# A nanobody against an arginine-rich face of Jg22431

The starting design is a 120-residue nanobody that lays all three CDR loops against a largely helical face of Jg22431, a protein from Pararge aegeria aegeria. Every structure and outcome here reflects a computed view of the interface, with nothing measured at the bench.

Target sequence: MNMSKTKIMSNAHVPRHPIIVGNSALEIVDEYIYLGHTIQLGRSNFEKEVNRRIQLGWAAFGKLRDIFSSKIPQCLKTKVFEQCVLPVMTYGSETWSLTMGLIRRLRVTQRAMERAMLGVSLRDQIRNEEIRRRTRVTDIAQRVAKLKWQWAGHIARRTDGRWGLKVLEWRPRTGKRSVGRPQTRWTDDIRRVAGSRWRQAAQDRALWNSLQKTYVQQWTSIG

Starting nanobody: EVQLVESGGGLVQPGGSLRLSCTTSTSILDLYVMGWYRQAPGKQRELVASIADGGYTDYADSMKGRFTISRDNARNTVFLEMNNLTTEDTAVYYCNAQSLDDYDRRYNYWGQGTQVTVSS

Predicted structure:
């Protein structure tokens, strides 16, 4: 065994100390880098990363506030948002285990930013549909879904793809009293569209591309 | 059902400070923009401050520098710290939760309000 390459993944609730195997100490890590993306290990670390991305998105928005409040055409404000704010919020989102709760949280954040961009007071009670029509900004749910679907195909076509899936779905063994919602696995949403043999489906690029709309609609449809 | 309960209002002298609290009945702060509004007698209800998930804040121009909105998601609570109060700050202060969730048919929830009176 090459001990320099052996790492033990942990969640945020596991104490951080070395584990000895033979004469070697194994490194315990909170995150793992795969295909240029940092994968947060454990639910608490994942939730902190989502919180951080939302905060960084608002920071990027704030730095551009003078542009958003100026008299330039809305289509230019939209492009600035899509190029300078959305990528910050969605950086690394390909690694996220999507749930409707997460999608709703991201959409709510985007809706608040769009209102700030338009200078609309919360008191005005303008519906989301009208805000969306005015800004025409790409839906963050659509962006996140497309990124994940395409990245899933990429993983499925790699020779080391099974390892990446193990990292993305790693879970510690725990006792049995479920309180609240079961934890979503990274592949659950992919399998709902492409089935249990989704990795095989991904080998056919035309088929995979044809399923993308259905996968995105899983997350973007209202009602 | 979301219910909002304000507290912390009262009588204070000019130049004084108060901290208002708004506690929600459920854990909703990450799906709502929270706000404080006020209404003086004979006037329309006006925004004082709002705070979104992620900590983005917006203040009415007249409140900047004197008032601070903050949130504690673990306690389901939003705060308004009011400093350097004047008699013109006398009003009923209302907590508001505005849903920006596409699936929520109730767009606004209001508390009953808490009276702030600034006088000698």
């Amino acid at each position: 065994m090459n001990m320099s390459k052996t790492k033990i993944m942990s969640n945020a609730h596991v104490p951080r100390h070395p584990i000895i195997v033979g004469n070697s100490a194994l490194e315990i890590v909170d995150e793992y880098i795969y295909l240029g993306h940092t994968i947060q290990l454990g639910r608490s670390n994942f939730e902190k990363e989502v919180n951080r991305r939302i905060q960084l998105g608002w920071a990027a928005f704030g730095k551009l506030r003078d542009i958003f409040s100026s008299k330039i055409p809305q289509c230019l404000k939209t492009k600035v948002f899509e190029q300078c704010v959305l990528p910050v919020m969605t950086y690394g989102s390909e690694t996220w285990s999507l749930t409707m709760g997460l999608i709703r949280r991201l959409r709510v954040t985007q809706r608040a930013m769009e209102r700030a961009m338009l200078g609309v007071s919360l008191r005005d009670q303008i519906r989301n549909e009208e805000i969306r029509r005015r800004t025409r900004v790409t839906d963050i749910a659509q962006r996140v879904a497309k990124l994940k679907w395409q990245w899933a195909g990429h993983i499925a076509r790699r020779t080391d793809g099974r390892w990446g899936l193990k990292v993305l779905e790693w879970r510690p063994r725990t006792g049995k009293r479920s309180v609240g919602r079961p934890q979503t696995r990274w592949t659950d949403d992919i399998r709902r569209v492409a089935g249990s043999r989704w990795r095989q489906a991904a080998q056919d690029r035309a088929l995979w591309n044809s399923l993308q709309k259905t996968y995105v609609q899983q997350w973007t449809s209202i009602g | 059902e979301v219910q909002l309960v304000e507290s912390g209002g009262g009588l204070v002298q000019p130049g004084g400070s108060l901290r208002l609290s708004c506690t929600t009945s459920t854990s909703i702060l990450d799906l709502y923009v929270m706000g404080w509004y006020r209404q003086a007698p004979g006037k329309q209800r006006e925004l004082v401050a709002s705070i979104a998930d992620g900590g983005y804040t917006d203040y009415a121009d007249s409140m900047k520098g004197r008032f601070t909105i903050s949130r504690d998601n673990a306690r389901n609570t939003v705060f308004l710290e009011m400093n350097n109060l004047t008699t013109e700050d006398t009003a009923v202060y209302y907590c508001n939760a505005q849903s920006l969730d596409d699936y929520d048919r109730r767009y606004n929830y209001w508390g009953q309000g808490t009276q702030v009176t600034v006088s000698s």

Numbering runs sequentially along each chain, without an antibody scheme. In CDR1, Asp30 and Leu31 lean on target Arg105, and Val33 meets target Leu122. In CDR2, Asp53 pairs with that same arginine, while Tyr56 lies against target Trp58. CDR3 sets Leu100 among target Val108, Arg111, Ala112 and Arg115, then offers Asp101 and Asp102 to target Arg104, Arg107 and Arg111, and Tyr103 to target Ile222. The framework also touches target Arg123.

Each variant is made from, and compared with, the best design so far, called the parent sequence. All mutations are in the binder.

## Leu31Phe and Asp53Ser

Following Leu31Phe and Asp53Ser, the target is predicted to be bound less well than by the parent sequence. Leu31 rests on target Arg105, and Asp53 forms a salt bridge to that arginine and a backbone hydrogen bond to target Trp58. With one neighbour of the arginine enlarged and the other neutralized, the variant has no reliable pose, and we cannot separate the two effects.

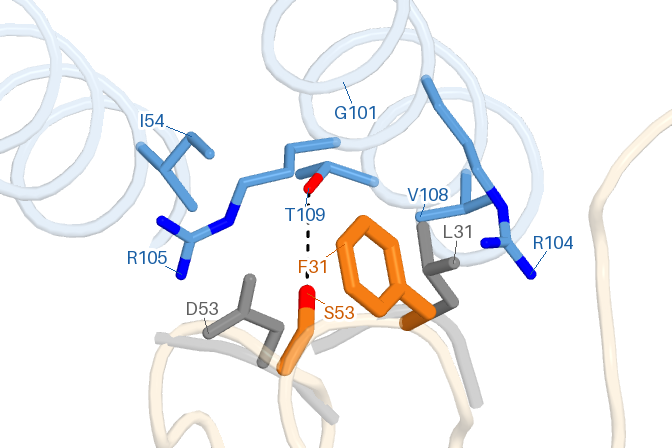
Leu31Phe and Asp53Ser near target Arg104, Arg105 and Val108, with old side chains gray, new ones orange and target residues blue. In every panel, a dashed line is a polar contact in that particular model; the text goes by what most predictions agree on, which may be fewer bonds.

## Tyr103Phe

The predicted affinity conferred by Tyr103Phe exceeds that of the parent sequence. This CDR3 ring keeps its contact with target Ile222 and adds target Ser221, suggesting that it sits more comfortably without a hydroxyl. Elsewhere, binder Tyr56 gains target Ala116, while some contacts lapse, including the salt bridge from binder Asp58 to target Arg65. Phe103 is carried forward.

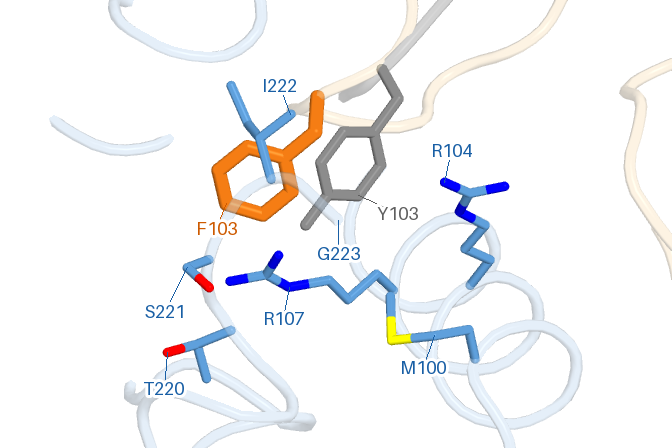
Tyr103Phe beside target Arg107, Ser221 and Ile222.

## Asp53Pro and Tyr107Pro

Once Asp53Pro and Tyr107Pro are introduced, the nanobody is modelled as a tighter binder. Pro53 gives up the salt bridge to target Arg105 but keeps the backbone hydrogen bond to target Trp58. Binder position 107 has no persistent contact in either parent or variant. Meanwhile Leu100 regains target Arg115, and Asp101 pairs with target Arg107. Proline restricts the backbone, so either mutation may steady a useful loop shape. Both join the parent sequence.

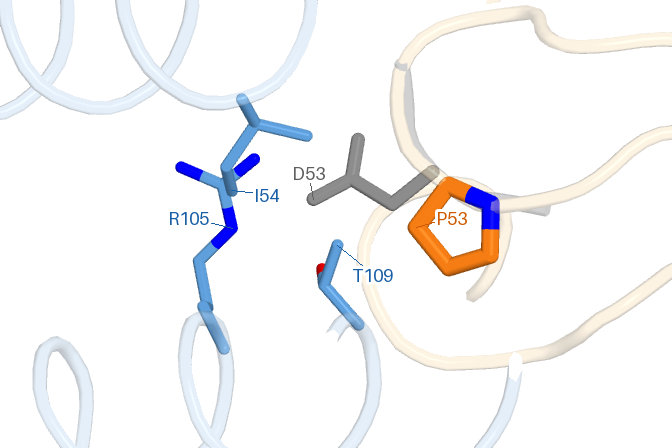
Asp53Pro with target Ile54, Arg105 and Thr109.

## Asp30Asn and Leu100Glu

After Asp30Asn and Leu100Glu, the target is expected to be held far more weakly than by the parent sequence. Asp30 lies against target Arg105, while Leu100 nestles between target Val108, Ala112 and two arginines. The variant cannot be placed with confidence. Glutamate might seem attractive near arginines, but this niche probably presents mostly hydrocarbon, where a carboxylate would be costly to bury. The CDR1 mutation may contribute too.

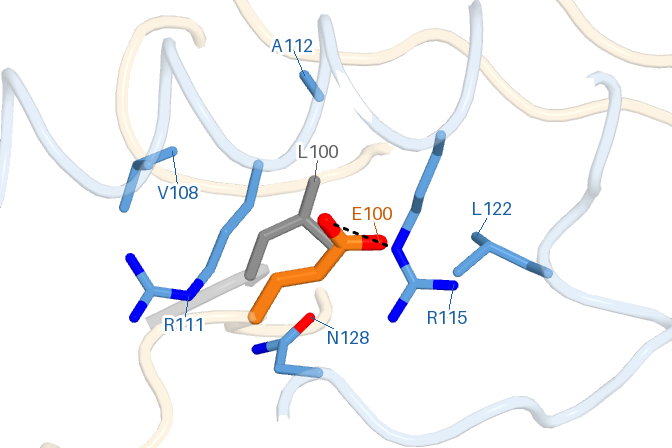
Leu100Glu among target Val108, Arg111, Ala112 and Arg115.

## Pro53Met and Asp104Gln

With Pro53Met and Asp104Gln, computed affinity falls far below that of the parent sequence. Met53 reaches target Val108, but the backbone hydrogen bond to target Trp58 disappears. In CDR3, Gln104 loses the aspartate's salt bridge to target Arg104, and the binder's own Arg106 now lies close to that positive charge. A shifted CDR2, uncompensated repulsion or both could explain the drop.

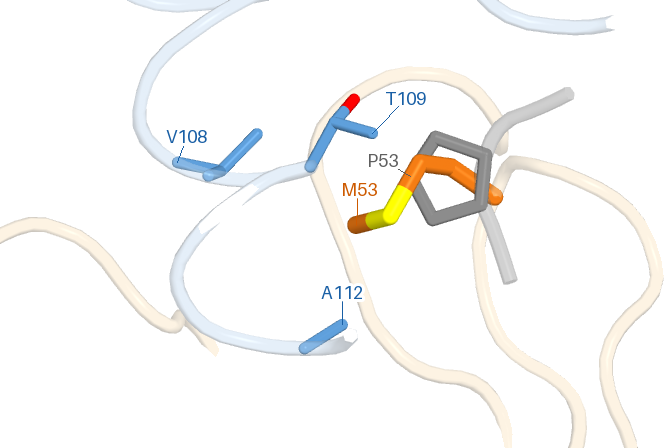
Pro53Met beside target Val108, Thr109 and Ala112.

## Gly54Ile and Phe103Leu

Given Gly54Ile and Phe103Leu, the nanobody becomes a far weaker binder in the prediction. Gly54 in CDR2 just grazes target Ile54, Gln55 and Trp58, while Phe103 rests on target Arg107, Ser221 and Ile222. No convincing complex emerges. Isoleucine may crowd a spot suited to glycine, and leucine lacks the ring's flat face, but neither mutation is tested alone.

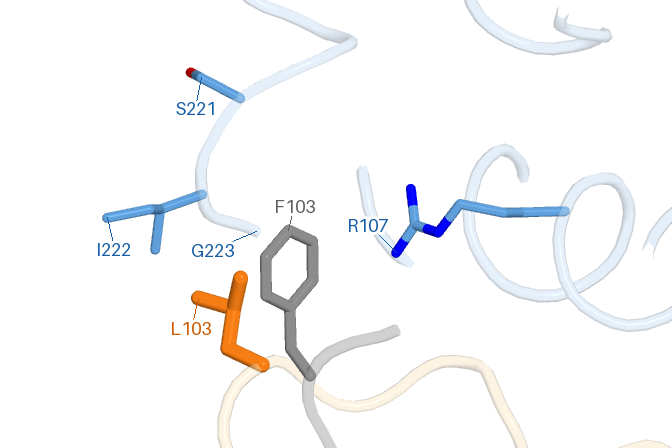
Phe103Leu, laid onto the parent's pose, near target Arg107, Ser221 and Ile222.

## Asp30Glu and Asp101Trp

Following Asp30Glu and Asp101Trp, the target is predicted to be bound far worse than by the parent sequence. The first mutation lengthens the acid beside target Arg105. The second puts a bulky neutral ring where Asp101 bridges target Arg104 and Arg107. Losing those salt bridges seems the likelier cause, though with paired mutations and an uncertain pose that remains an inference.

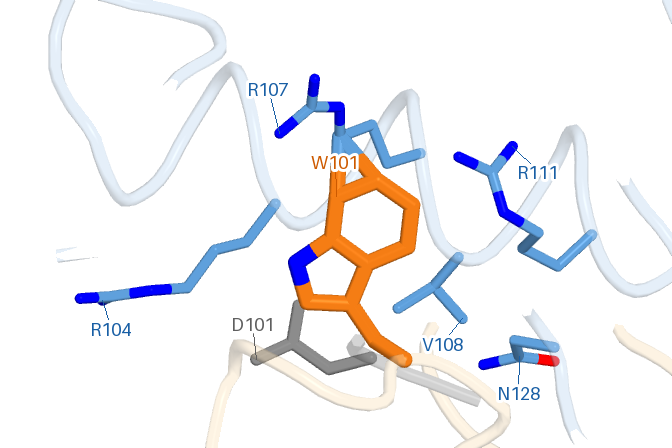
Asp101Trp with target Arg104, Arg107 and Arg111.

## Asp102Thr and Asp104Gly

The modelled affinity conferred by Asp102Thr and Asp104Gly trails that of the parent sequence by a wide margin. Asp102 pairs with target Arg111 and hydrogen-bonds to target Asn128, and Asp104 pairs with target Arg104. Without these acids the binder finds no dependable placement, plausibly because CDR3 has lost much of the charge that complements this basic helix.

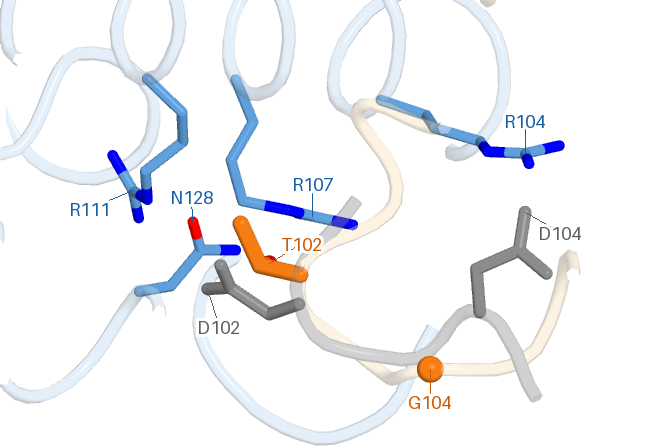
Asp102Thr and Asp104Gly, laid onto the parent's pose, near target Arg104, Arg111 and Asn128.

## Asp30Pro and Val33Ile

Once Asp30Pro and Val33Ile are in place, the nanobody is expected to be a weaker binder. Ile33 keeps target Leu122 and adds target Ala112, but Pro30 only brushes target Arg105, where aspartate sat snugly. Target Arg107 also trades binder Asp101 for Asp102 and loses touch with binder Phe103. The extra hydrophobic contact apparently fails to repay these disturbances.

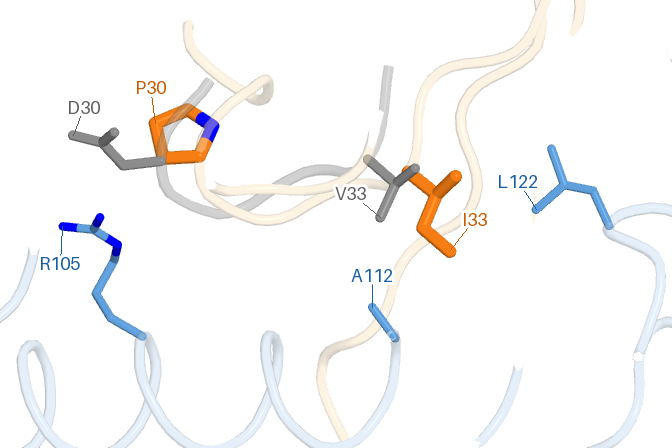
Val33Ile and Asp30Pro with target Arg105, Ala112 and Leu122.

## Phe103Ser

After Phe103Ser, the target is computed to be bound less well than by the parent sequence. The ring spans target Arg107, Ser221 and Ile222, whereas serine merely skims target Ile222 and Gly223. Binder Asp101 also loses its salt bridge to target Arg107. This lone mutation suggests that the ring both supplies packing surface and helps position the arginine.

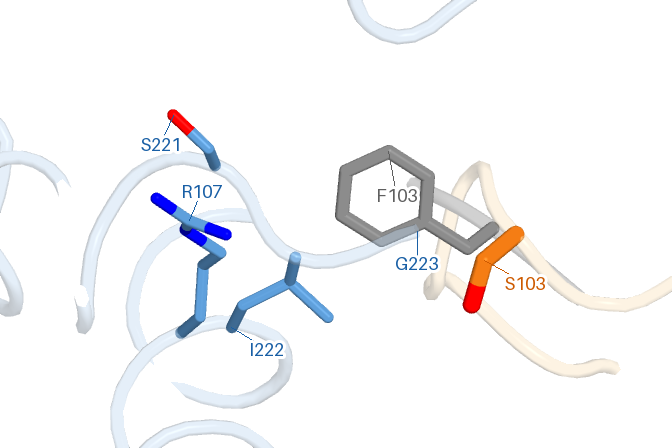
Phe103Ser near target Arg107, Ser221, Ile222 and Gly223.

## Asp102Val

The predicted affinity with Asp102Val lags far behind that of the parent sequence. Valine can make neither the salt bridge to target Arg111 nor a side-chain hydrogen bond to target Asn128, and the complex is no longer well defined. Changing Asp102 alone is enough, which points to a polar anchor at this position.

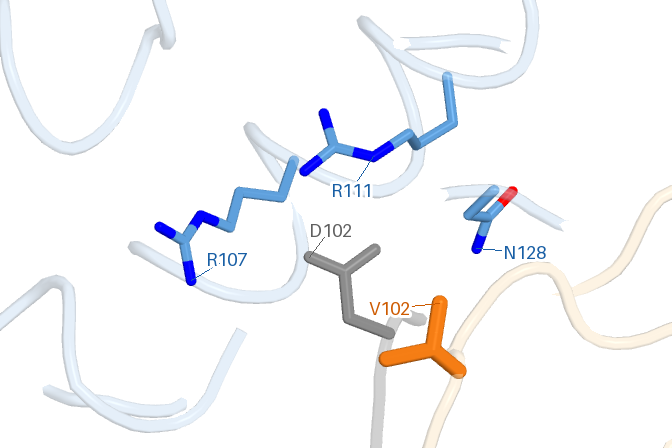
Asp102Val beside target Arg107, Arg111 and Asn128.

## Asp30Asn and Ser99Thr

With Asp30Asn and Ser99Thr introduced, the nanobody is modelled as a weaker binder. Asn30 still lies on target Arg105, and binder position 99 swaps a glancing contact with target Arg104 for one with target Val108. Phe103 slips off target Arg107. Removing a negative charge beside an arginine may matter, but these small shifts do not clearly explain the result.

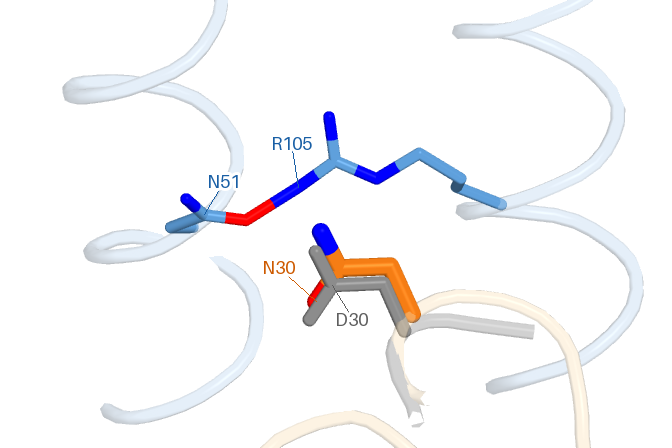
Asp30Asn with target Asn51 and Arg105.

## Leu100Ile and Asp101Ile

Following Leu100Ile and Asp101Ile, the target is expected to be bound far less well than by the parent sequence. Leu100 fills its niche while its backbone hydrogen-bonds to target Asn128, and isoleucine, branching nearer the backbone, may fit differently. Ile101 cannot pair with target Arg104 or Arg107. No trustworthy pose results, as in the earlier variant that made position 101 hydrophobic, though neither isolates that change.

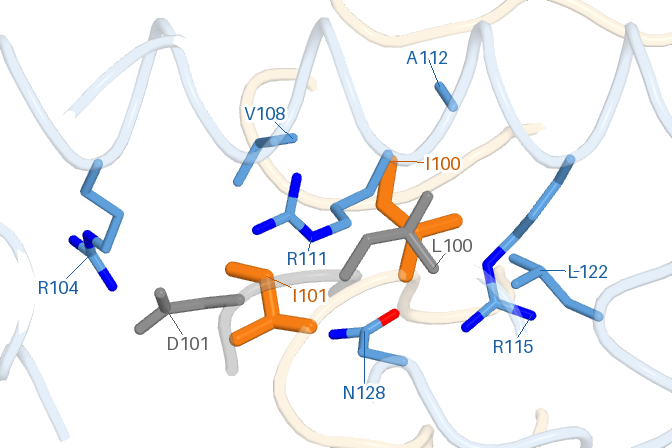
Leu100Ile and Asp101Ile among target Arg104, Val108, Arg111 and Asn128.

## Leu31Asp and Arg106Tyr

The computed affinity conferred by Leu31Asp and Arg106Tyr far exceeds that of the parent sequence. Where Leu31 simply rested against target Arg104 and Arg105, Asp31 forms a salt bridge to the latter. Binder Arg106 had no stable partner, whereas Tyr106 lies against target Arg104.

Binder Asp30 gains hydrogen bonds to target Asn51 and, through backbone, to target Arg105, although it also approaches the like-charged target Glu47. Leu100 loses target Val108. Both mutations make the binder more negative, which probably suits this basic surface. Their separate shares are unknown, and both are carried forward.

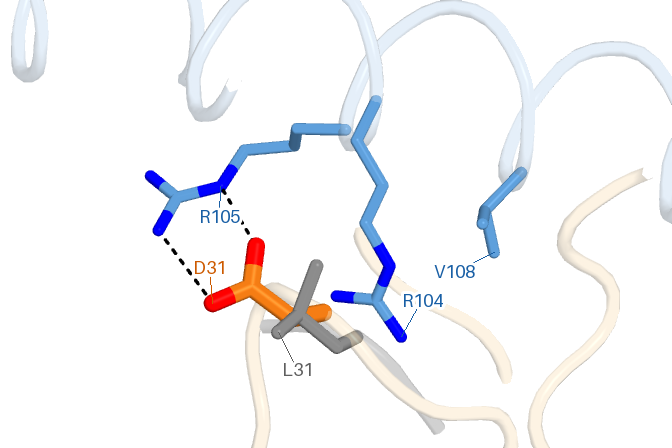
Leu31Asp beside target Arg104, Arg105 and Val108.

## Phe103Gly and Asn108Ser

Once Phe103Gly and Asn108Ser are made, the nanobody is predicted to become a weaker binder. Glycine forfeits the ring's contacts with target Arg107, Ser221 and Ile222, while binder position 108 has no lasting contact either way. The missing ring is the likelier cause, in keeping with Phe103Ser.

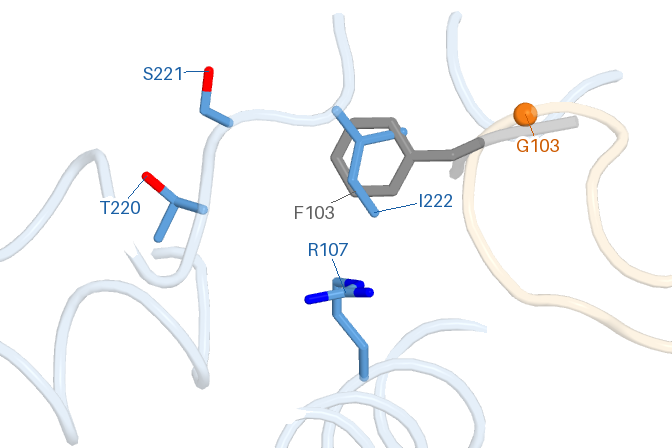
Phe103Gly near target Arg107, Ser221 and Ile222.

## Gln98Asn

After Gln98Asn, the target is expected to be bound about as well as by the parent sequence. Gln98 in CDR3 only grazes target Leu122, and the shorter amide settles against it more fully. That contact brings no clear predicted benefit, so Gln98 stays.

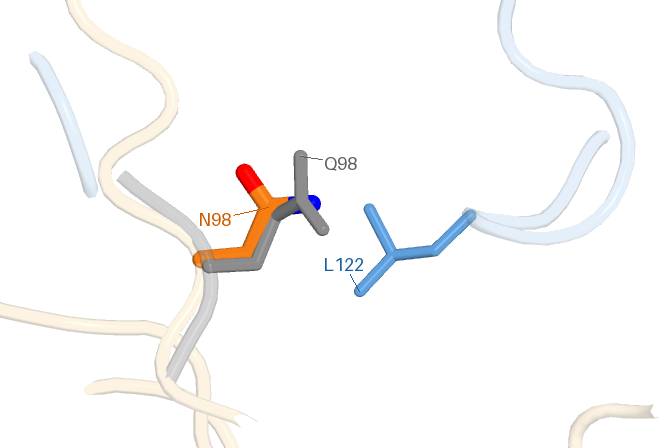
Gln98Asn beside target Leu122.

## Asp102Tyr

The modelled affinity conferred by Asp102Tyr falls far short of that of the parent sequence. A large neutral ring replaces the compact acid that engages target Arg111 and Asn128, and the binder cannot be reliably positioned. Tyrosine can hydrogen-bond yet fares like valine, suggesting that this site needs aspartate's charge, its shape or both.

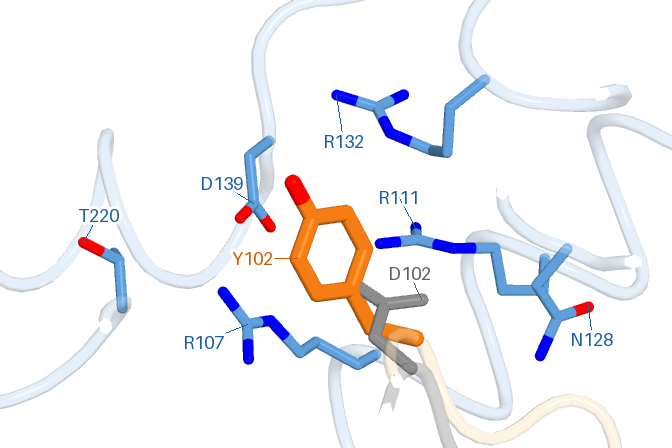
Asp102Tyr with target Arg107, Arg111, Asn128 and Arg132.

## The resulting design and the target's preferences

The best design carries Leu31Asp, Asp53Pro, Tyr103Phe, Arg106Tyr and Tyr107Pro. Its interface is confidently modelled, and it is predicted to bind far better than the starting nanobody.

Final sequence: EVQLVESGGGLVQPGGSLRLSCTTSTSILDDYVMGWYRQAPGKQRELVASIAPGGYTDYADSMKGRFTISRDNARNTVFLEMNNLTTEDTAVYYCNAQSLDDFDRYPNYWGQGTQVTVSS

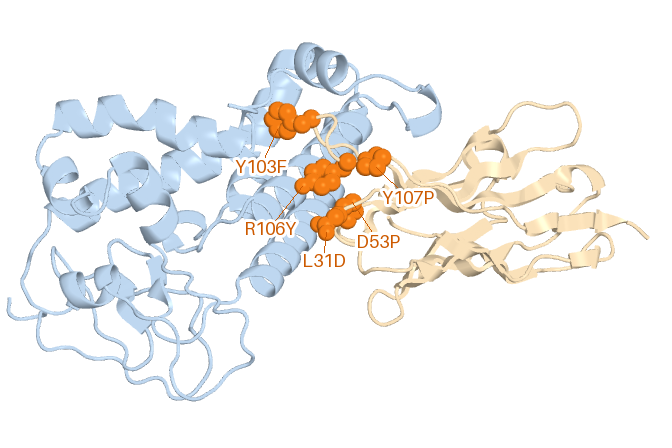
The whole final complex, with the target pale blue, the binder pale orange and side chains that differ from the start as orange spheres.

Above all, the predictions favor acidic side chains facing the target's Arg104, Arg105, Arg107 and Arg111. Binder Asp102 is the clearest case, since replacing it alone is very costly. Aspartates at binder positions 30, 31, 101 and 104 fit the same pattern, although their evidence comes from paired mutations.

Between these charges, the predictions favor well-fitted hydrocarbon: leucine at binder position 100 against target Arg111, Ala112 and Leu122, and phenylalanine at 103 against target Arg107, Ser221 and Ile222. Binder Tyr106 adds a ring on target Arg104, and binder Tyr56, never varied, covers target Trp58 and Arg65. In CDR2, proline at 53 preserves the backbone hydrogen bond to target Trp58 and shows that not every salt bridge is essential.

The changes to avoid are neutral replacements for binder Asp102 and small side chains at 103. With less certainty, the predictions also disfavor a charge at binder position 100, hydrophobic residues at 101, bulk at 53 or 54, and an unpaired positive charge near the target's arginines.